Mutating a nanobody against a bacterial nucleotidyl transferase domain

A methionine on a target helix sits against the nanobody's framework, meeting tyrosine, arginine, leucine and tryptophan there. The target is a bacterial polymerase nucleotidyl transferase domain-containing protein, possibly just one domain of it. All structures here, and all gains or losses in binding, come from computation and have not been checked by experiment.

Target sequence: MKSILKKTLKEVVAKITKHLNPEKIILFGSYAYGKPGEDSDLDLFIVMESDERASKRRIKVSRLFWDRQMPMDFVVKTPSEVSERLAMGDPFVKKIIEKGKILYERKIN

Starting nanobody: QVQLVESGGGLVQAGGSLRLSCAASGSLSFILAMGWYRQAPGKQRELVAAILFNGRIEYADSVKGRFTLSRDNAKNTVYLQMNSLKPEDTAVYYCNVDEFDDYWGQGTQVTVSS

Co-folded model of the target and the binder:
Amino acid sequence: MKSILKKTLKEVVAKITKHLNPEKIILFGSYAYGKPGEDSDLDLFIVMESDERASKRRIKVSRLFWDRQMPMDFVVKTPSEVSERLAMGDPFVKKIIEKGKILYERKIN
Amino acid sequence: QVQLVESGGGLVQAGGSLRLSCAASGSLSFILAMGWYRQAPGKQRELVAAILFNGRIEYADSVKGRFTLSRDNAKNTVYLQMNSLKPEDTAVYYCNVDEFDDYWGQGTQVTVSS
Repeated sequence: MKSILKKTLKEVVAKITKHLNPEKIILFGSYAYGKPGEDSDLDLFIVMESDERASKRRIKVSRLFWDRQMPMDFVVKTPSEVSERLAMGDPFVKKIIEKGKILYERKIN
Repeated sequence: QVQLVESGGGLVQAGGSLRLSCAASGSLSFILAMGWYRQAPGKQRELVAAILFNGRIEYADSVKGRFTLSRDNAKNTVYLQMNSLKPEDTAVYYCNVDEFDDYWGQGTQVTVSS
């Protein structure tokens, strides 16, 4: 079972990191915290620098997976957006950061 | 583009009630969260209450039991019923829609006099 999901996630992470240079990729939603069903989406939270609106960032990521075999949703925020939302107590971002499964994290010092 | 229409603020005596309303319209594709934040003078904007895409509602600890968030899904509208208001609830209340882009209302003043 999980070998197919693990392979899919590895391929997803590789394609995103190759083309977009994210700081962090986090799995959230039912595949991360719950019981995924047949129609569950892979929900991915991507932290990366960008000068574009979040909706345009989502389109860029989505275009990498034009021939995907399962439903995927992408949320793309900048590091400063994540910091601001956490400081305000945003429960959506807070849960992702605290309970999400980190699939990729760039380490540059 | 999303537009937010807020209503319901005002001046009220301590112990009183107010009901805030925020209707979201425009090109909405997927709402991750919708709700209310507030900002008192000299303070950081903070969560009051939000409903997430899975239907879960989160409240700030300071308002639990006094404020109730509800949503009319057909209208993309959230309502904040504020009961037992205290002077410390005085703030500008902002509607927020966290969609793929982040949208904020213009803010509505709530003033609770002692």

Numbering is sequential along each chain, with no antibody scheme applied. The methionine is target M88, with R85, P91 and F92 nearby, while target R53, A54, S55 and R58 form another patch facing the binder's CDR3 loop. Mutations are always in the binder, and each variant is compared with the parent, the best design so far.

1. What does D101->K do? In CDR3, D101 forms a salt bridge with target R53 and hydrogen bonds with the S55 side chain and the backbone of A54 and S55. Prediction: The mutation is harmful in the model, and the parent stays. The variant cannot be placed reliably on the target. Lysine probably fails because it cannot accept those hydrogen bonds and brings positive charge toward an arginine.

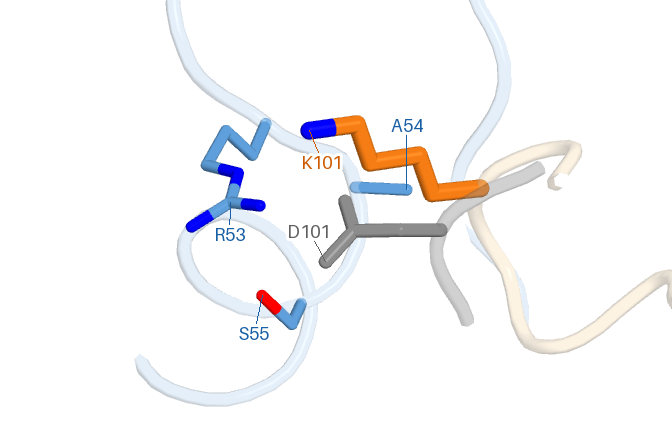
D101->K laid onto the parent's pose near target R53, A54 and S55, with the old side chain gray, the new one orange and target residues blue. The close-ups each come from a single predicted structure, whose polar contacts are dashed; some don't hold up in repeat predictions, and the text doesn't count them.

2. How does F53->Y fare? This CDR2 phenylalanine rests against target F92, and tyrosine adds a hydroxyl to its ring. Prediction: Predicted affinity increases, and the variant becomes the parent. Y53 touches F92 just as before, with no new hydrogen bond evident, so the contacts do not explain the gain.

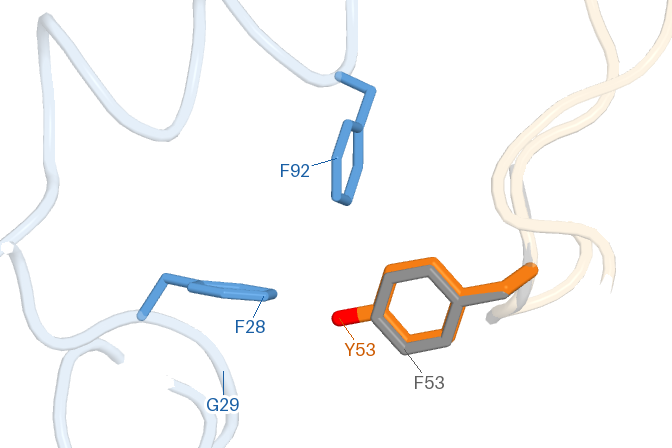
F53->Y beside target F28, G29 and F92.

3. What follows from L52->F? L52, also in CDR2, makes a hydrophobic contact with target F92. Prediction: The modelled interface deteriorates sharply, so leucine is kept. No dependable binding arrangement emerges. Aromatic rings often pair well, but this space may be too tight for anything so broad and rigid.

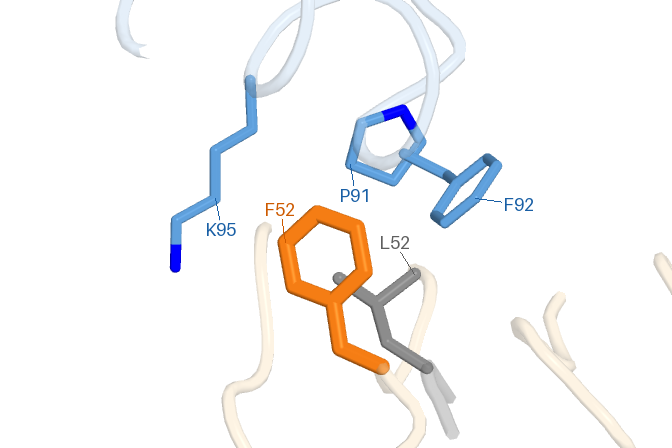
L52->F with target P91, F92 and K95.

4. What is the effect of D102->V? The CDR3 aspartate forms a salt bridge with target R85, which valine cannot do. Prediction: The exchange is predicted to be harmless but no improvement, and the parent stands. V102 only grazes target K77 and R85. The salt bridge seems dispensable, perhaps because binder Y37 and N96 also engage R85.

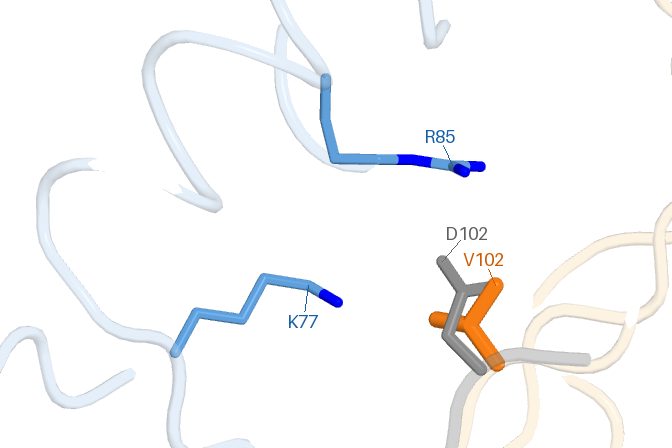
D102->V near target K77 and R85.

5. How does the design respond to N96->S? N96, at the base of CDR3, hydrogen bonds to target R85. Prediction: The variant is predicted to bind much more weakly and is dropped. Its position on the target becomes uncertain. Serine is polar too, but it may be too short to reach the arginine or to support the loop as the amide does.

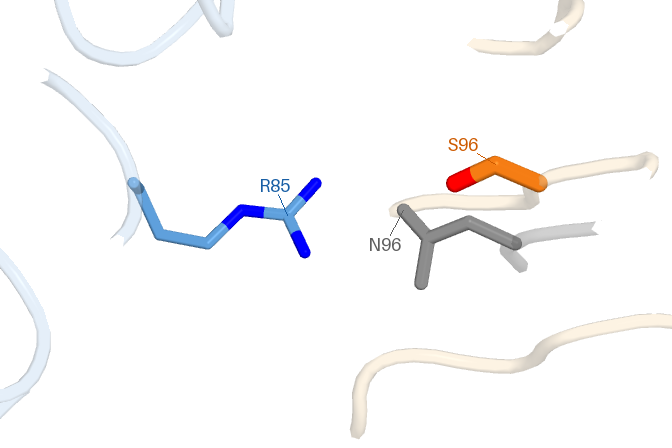
N96->S next to target R85.

6. What happens with L32->M? In CDR1, L32 lies against the hydrophobic target residues V75 and F92. Prediction: Predicted affinity is essentially unchanged, and the parent is retained. M32 reaches the same partners, suggesting that a flexible hydrophobic chain serves as well here as a branched one.

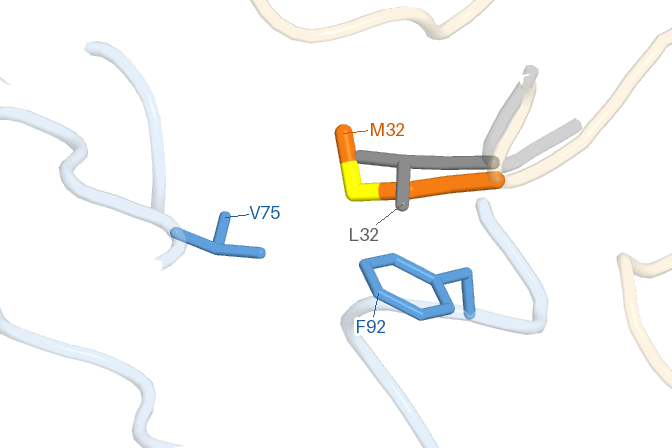
L32->M with target V75 and F92.

7. And what of L32->V? This shortens the leucine that spans target V75 and F92. Prediction: The modelled interface holds about level, so L32 remains. Valine keeps the F92 contact but no longer reaches V75, which therefore appears to contribute little.

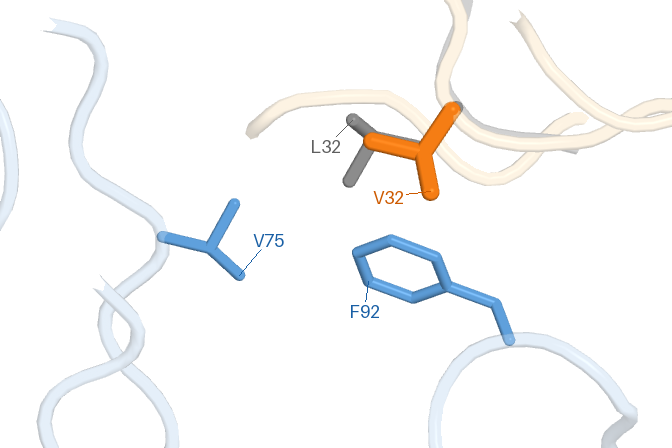
L32->V with target V75 and F92.

8. What does Y53->F/E58->N/F100->L do? In CDR2, Y53 touches target F92 and E58 touches P91, while F100 in CDR3 leans on target S55 and R58. Prediction: The combination is predicted to be very harmful and is discarded. It yields no trustworthy complex from which to read contacts. Undoing the tyrosine substitution may contribute, but the loss cannot be assigned to any one mutation.

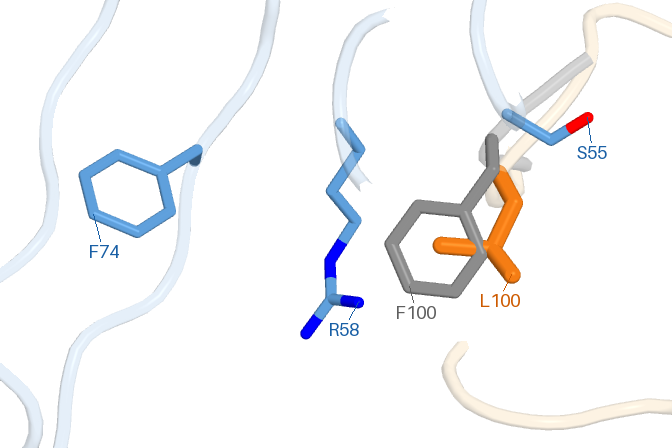
F100->L, one of this variant's mutations, near target S55, R58 and F74.

9. How does F100->I fare alone? It replaces the ring lying against target S55 and R58 with a branched aliphatic chain. Prediction: Predicted affinity decreases, and the parent is unchanged. The model no longer settles on a binding position. Isoleucine branches close to the backbone, which could crowd the target or strain this part of CDR3.

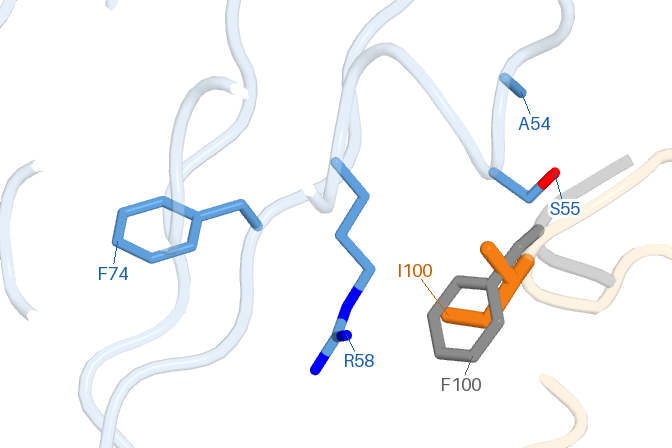
F100->I beside target A54, S55, R58 and F74.

10. What comes of F100->A? The same ring, in contact with target S55 and R58, is cut back to a methyl group. Prediction: This variant is predicted to bind much more tightly and becomes the parent. A100 keeps the S55 contact and gives up R58. Given the isoleucine result, the likely lesson is that bulk is unwelcome here; a small residue may let neighbouring D101 sit more comfortably against the target.

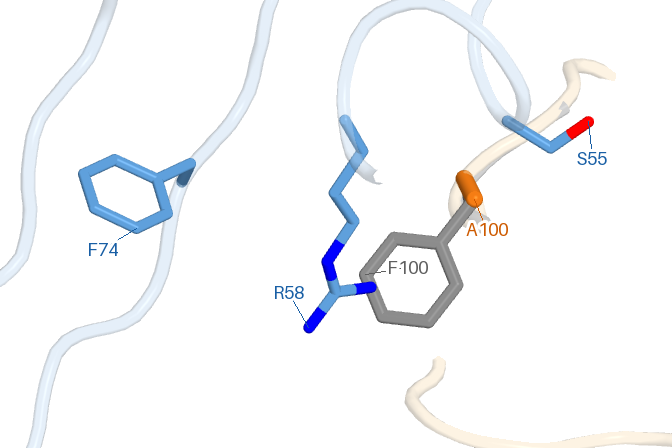
F100->A with target S55, R58 and F74.

11. What is the result of A33->S/E58->K/D98->R? A33 in CDR1 has no lasting target contact, and E58 touches target P91. D98 in CDR3 forms a salt bridge with target K77 but lies near the like-charged D90. Prediction: The modelled interface deteriorates greatly, and none of the mutations is kept. S33 remains out of contact and K58 still touches P91. R98 pairs with D90 and touches F92, but also sits close to the positive K77 and R85. Elsewhere, binder W104 gains contact with R85 and L32 loses V75. Charge repulsion is a plausible cause, though no mutation is isolated.

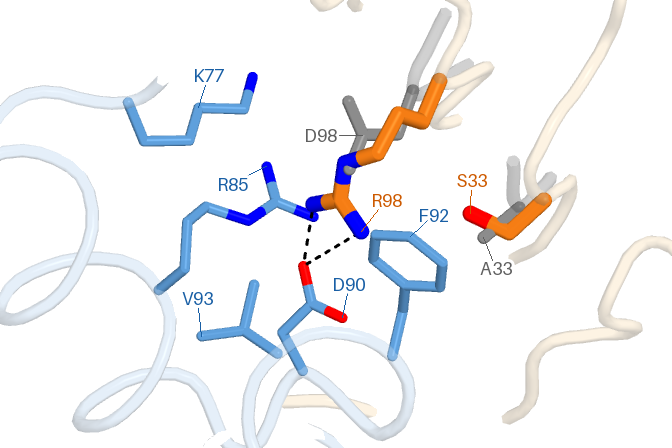
D98->R and A33->S with target K77, R85, D90, F92 and V93.

12. What does Y53->F do on its own? In the current parent, Y53 contacts both F28 and F92 of the target. Prediction: The reversion is predicted to be harmful, so tyrosine stays. F53 keeps the same partners, and binder L52 picks up target P91. The result agrees with variant 2, but again the contacts offer no explanation.

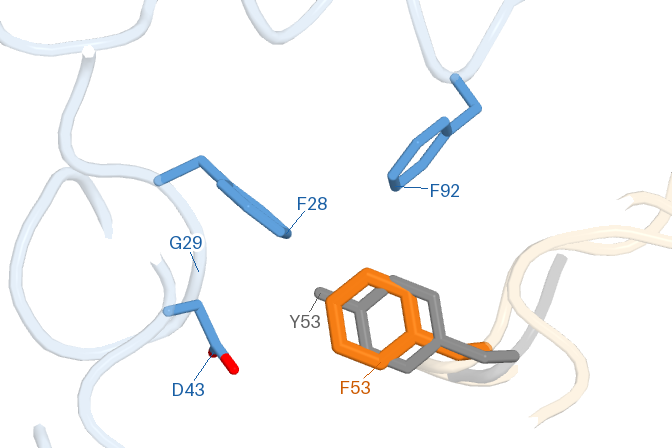
Y53->F near target F28, G29, D43 and F92.

13. How does L52->F behave now that the parent carries A100? L52 still rests against target F92. Prediction: Predicted affinity falls steeply, and the variant is set aside. Once more no reliable complex is found. The repeat suggests a local problem of fit in CDR2 that trimming CDR3 does not relieve.

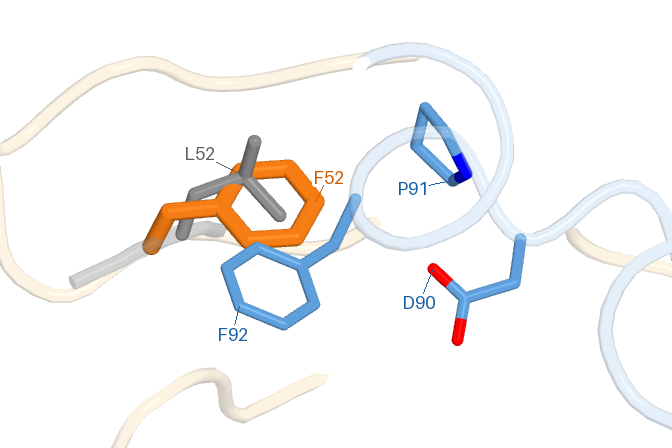
L52->F beside target D90, P91 and F92.

14. What happens with Y53->F/E99->M/A100->L? Y53 touches target F28 and F92, E99 in CDR3 has no steady partner, and A100 touches target S55. Prediction: The variant is predicted to bind far more weakly, leaving the parent in place. Its docking is too uncertain to interpret. Y53->F is already unfavorable alone, and leucine restores bulk at position 100, so both are suspects; the effect of M99 cannot be separated.

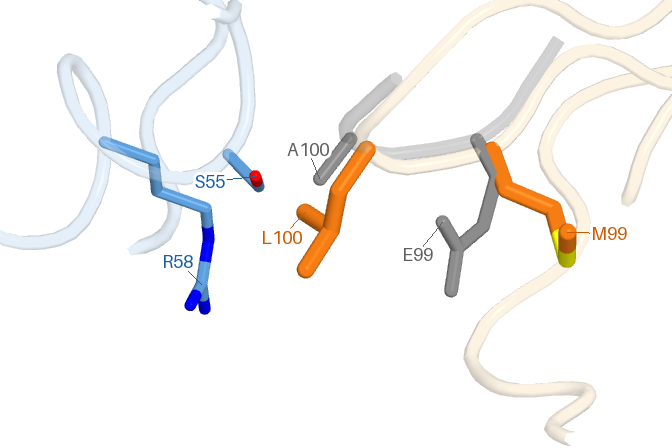
A100->L and E99->M near target S55 and R58.

15. What is the effect of L52->Y? The leucine against target F92 becomes an aromatic residue with a polar tip. Prediction: The mutation is strongly harmful in the model and is not adopted. No convincing placement results. Tyrosine behaves like phenylalanine here, which points to the shared ring as the likely obstacle.

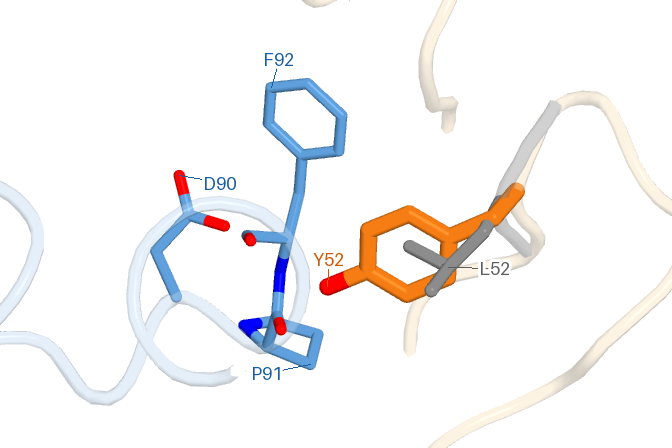
L52->Y laid onto the parent's pose near target D90, P91 and F92.

16. What follows from Y53->I? This removes the ring that meets target F28 and F92. Prediction: Predicted affinity stays about the same, and Y53 is retained. I53 makes no persistent target contact, while binder F30 gains target D73 and L52 gains P91. These shifts may compensate. Since isoleucine matches tyrosine where phenylalanine does not, neither ring nor hydroxyl appears to be required.

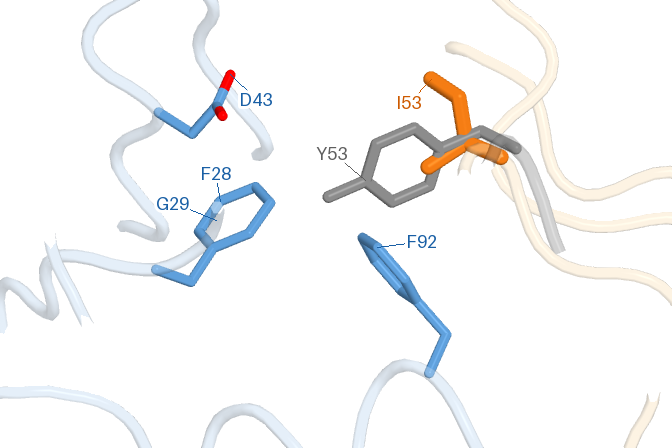
Y53->I with target F28, G29, D43 and F92.

17. How does L32->I/E99->M/D102->S fare? L32 touches target V75 and F92, E99 has no steady partner, and D102 forms a salt bridge with target R85. Prediction: The modelled interface improves, and all three mutations pass into the new parent. I32 contacts F92 alone, M99 stays clear of the target, and S102 hydrogen bonds to R85. Binder D98 loses its salt bridge with K77. Removing acidic residues from a very acidic CDR3 might ease repulsion within the loop, but no single mutation can be credited.

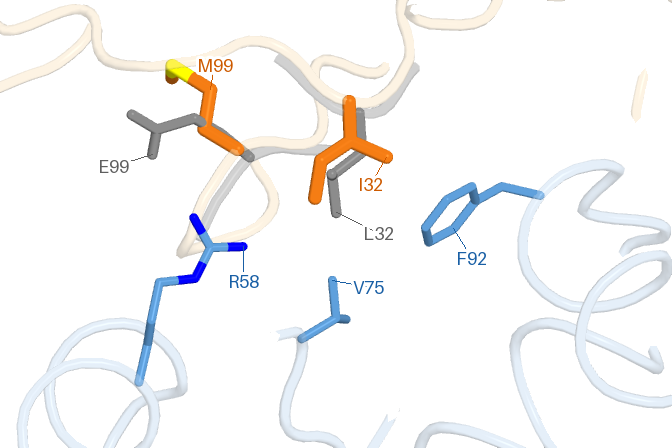
L32->I and E99->M with target R58, V75 and F92.

18. What does D101->Y do? D101 now lies against target R53 and S55, hydrogen bonding to the S55 side chain and the backbone of A54 and S55. Prediction: A large decrease in affinity is predicted, and aspartate stays. The variant finds no well-defined position on the target. As with lysine, a larger residue probably cannot reproduce the compact carboxylate's hold on these backbone groups.

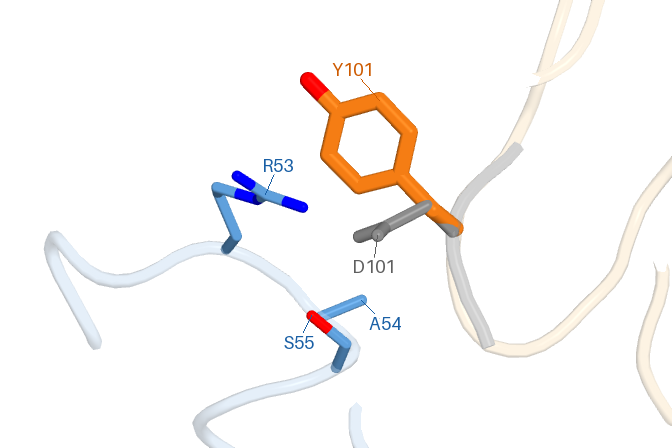
D101->Y near target R53, A54 and S55.

The best design overall is variant 17, which carries L32->I/F53->Y/E99->M/F100->A/D102->S. It is predicted to bind much more tightly than the starting nanobody, and its interface is modelled with confidence.

Final nanobody: QVQLVESGGGLVQAGGSLRLSCAASGSLSFIIAMGWYRQAPGKQRELVAAILYNGRIEYADSVKGRFTLSRDNAKNTVYLQMNSLKPEDTAVYYCNVDMADSYWGQGTQVTVSS

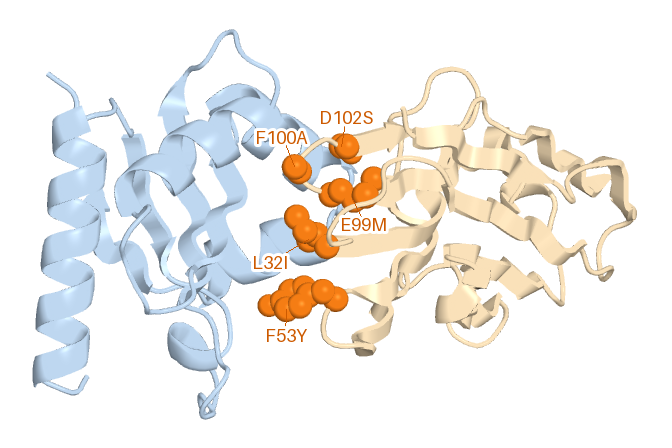
The whole final complex, with the target pale blue, the binder pale orange and side chains that differ from the start shown as orange spheres.

At the target's A54 and S55, the predictions favor a compact acceptor of hydrogen bonds, binder D101, with a small neighbour, A100. At target R85 they favor polar partners: N96 appears important, and Y37, D98 and S102 join it in the final model, though position 102 also accepts valine. Target M88 is covered by framework residues Y37, R45 and W104, while L47 forms a backbone hydrogen bond with it; these positions were never varied.

Around target F92, the predictions favor moderately sized hydrophobic side chains. Position 32 tolerates leucine, methionine or valine and holds isoleucine in the final design. Position 52 does best as leucine among the residues tried, although it has no steady contact in the final model. Position 53 prefers tyrosine to phenylalanine, with isoleucine about as good as tyrosine.

The choices to avoid, according to the predictions, are aromatic rings at 52, serine at 96, bulk at 100, and lysine or tyrosine at 101. Added positive charge near target K77 and R85 is also suspect, though it was tried only alongside other mutations.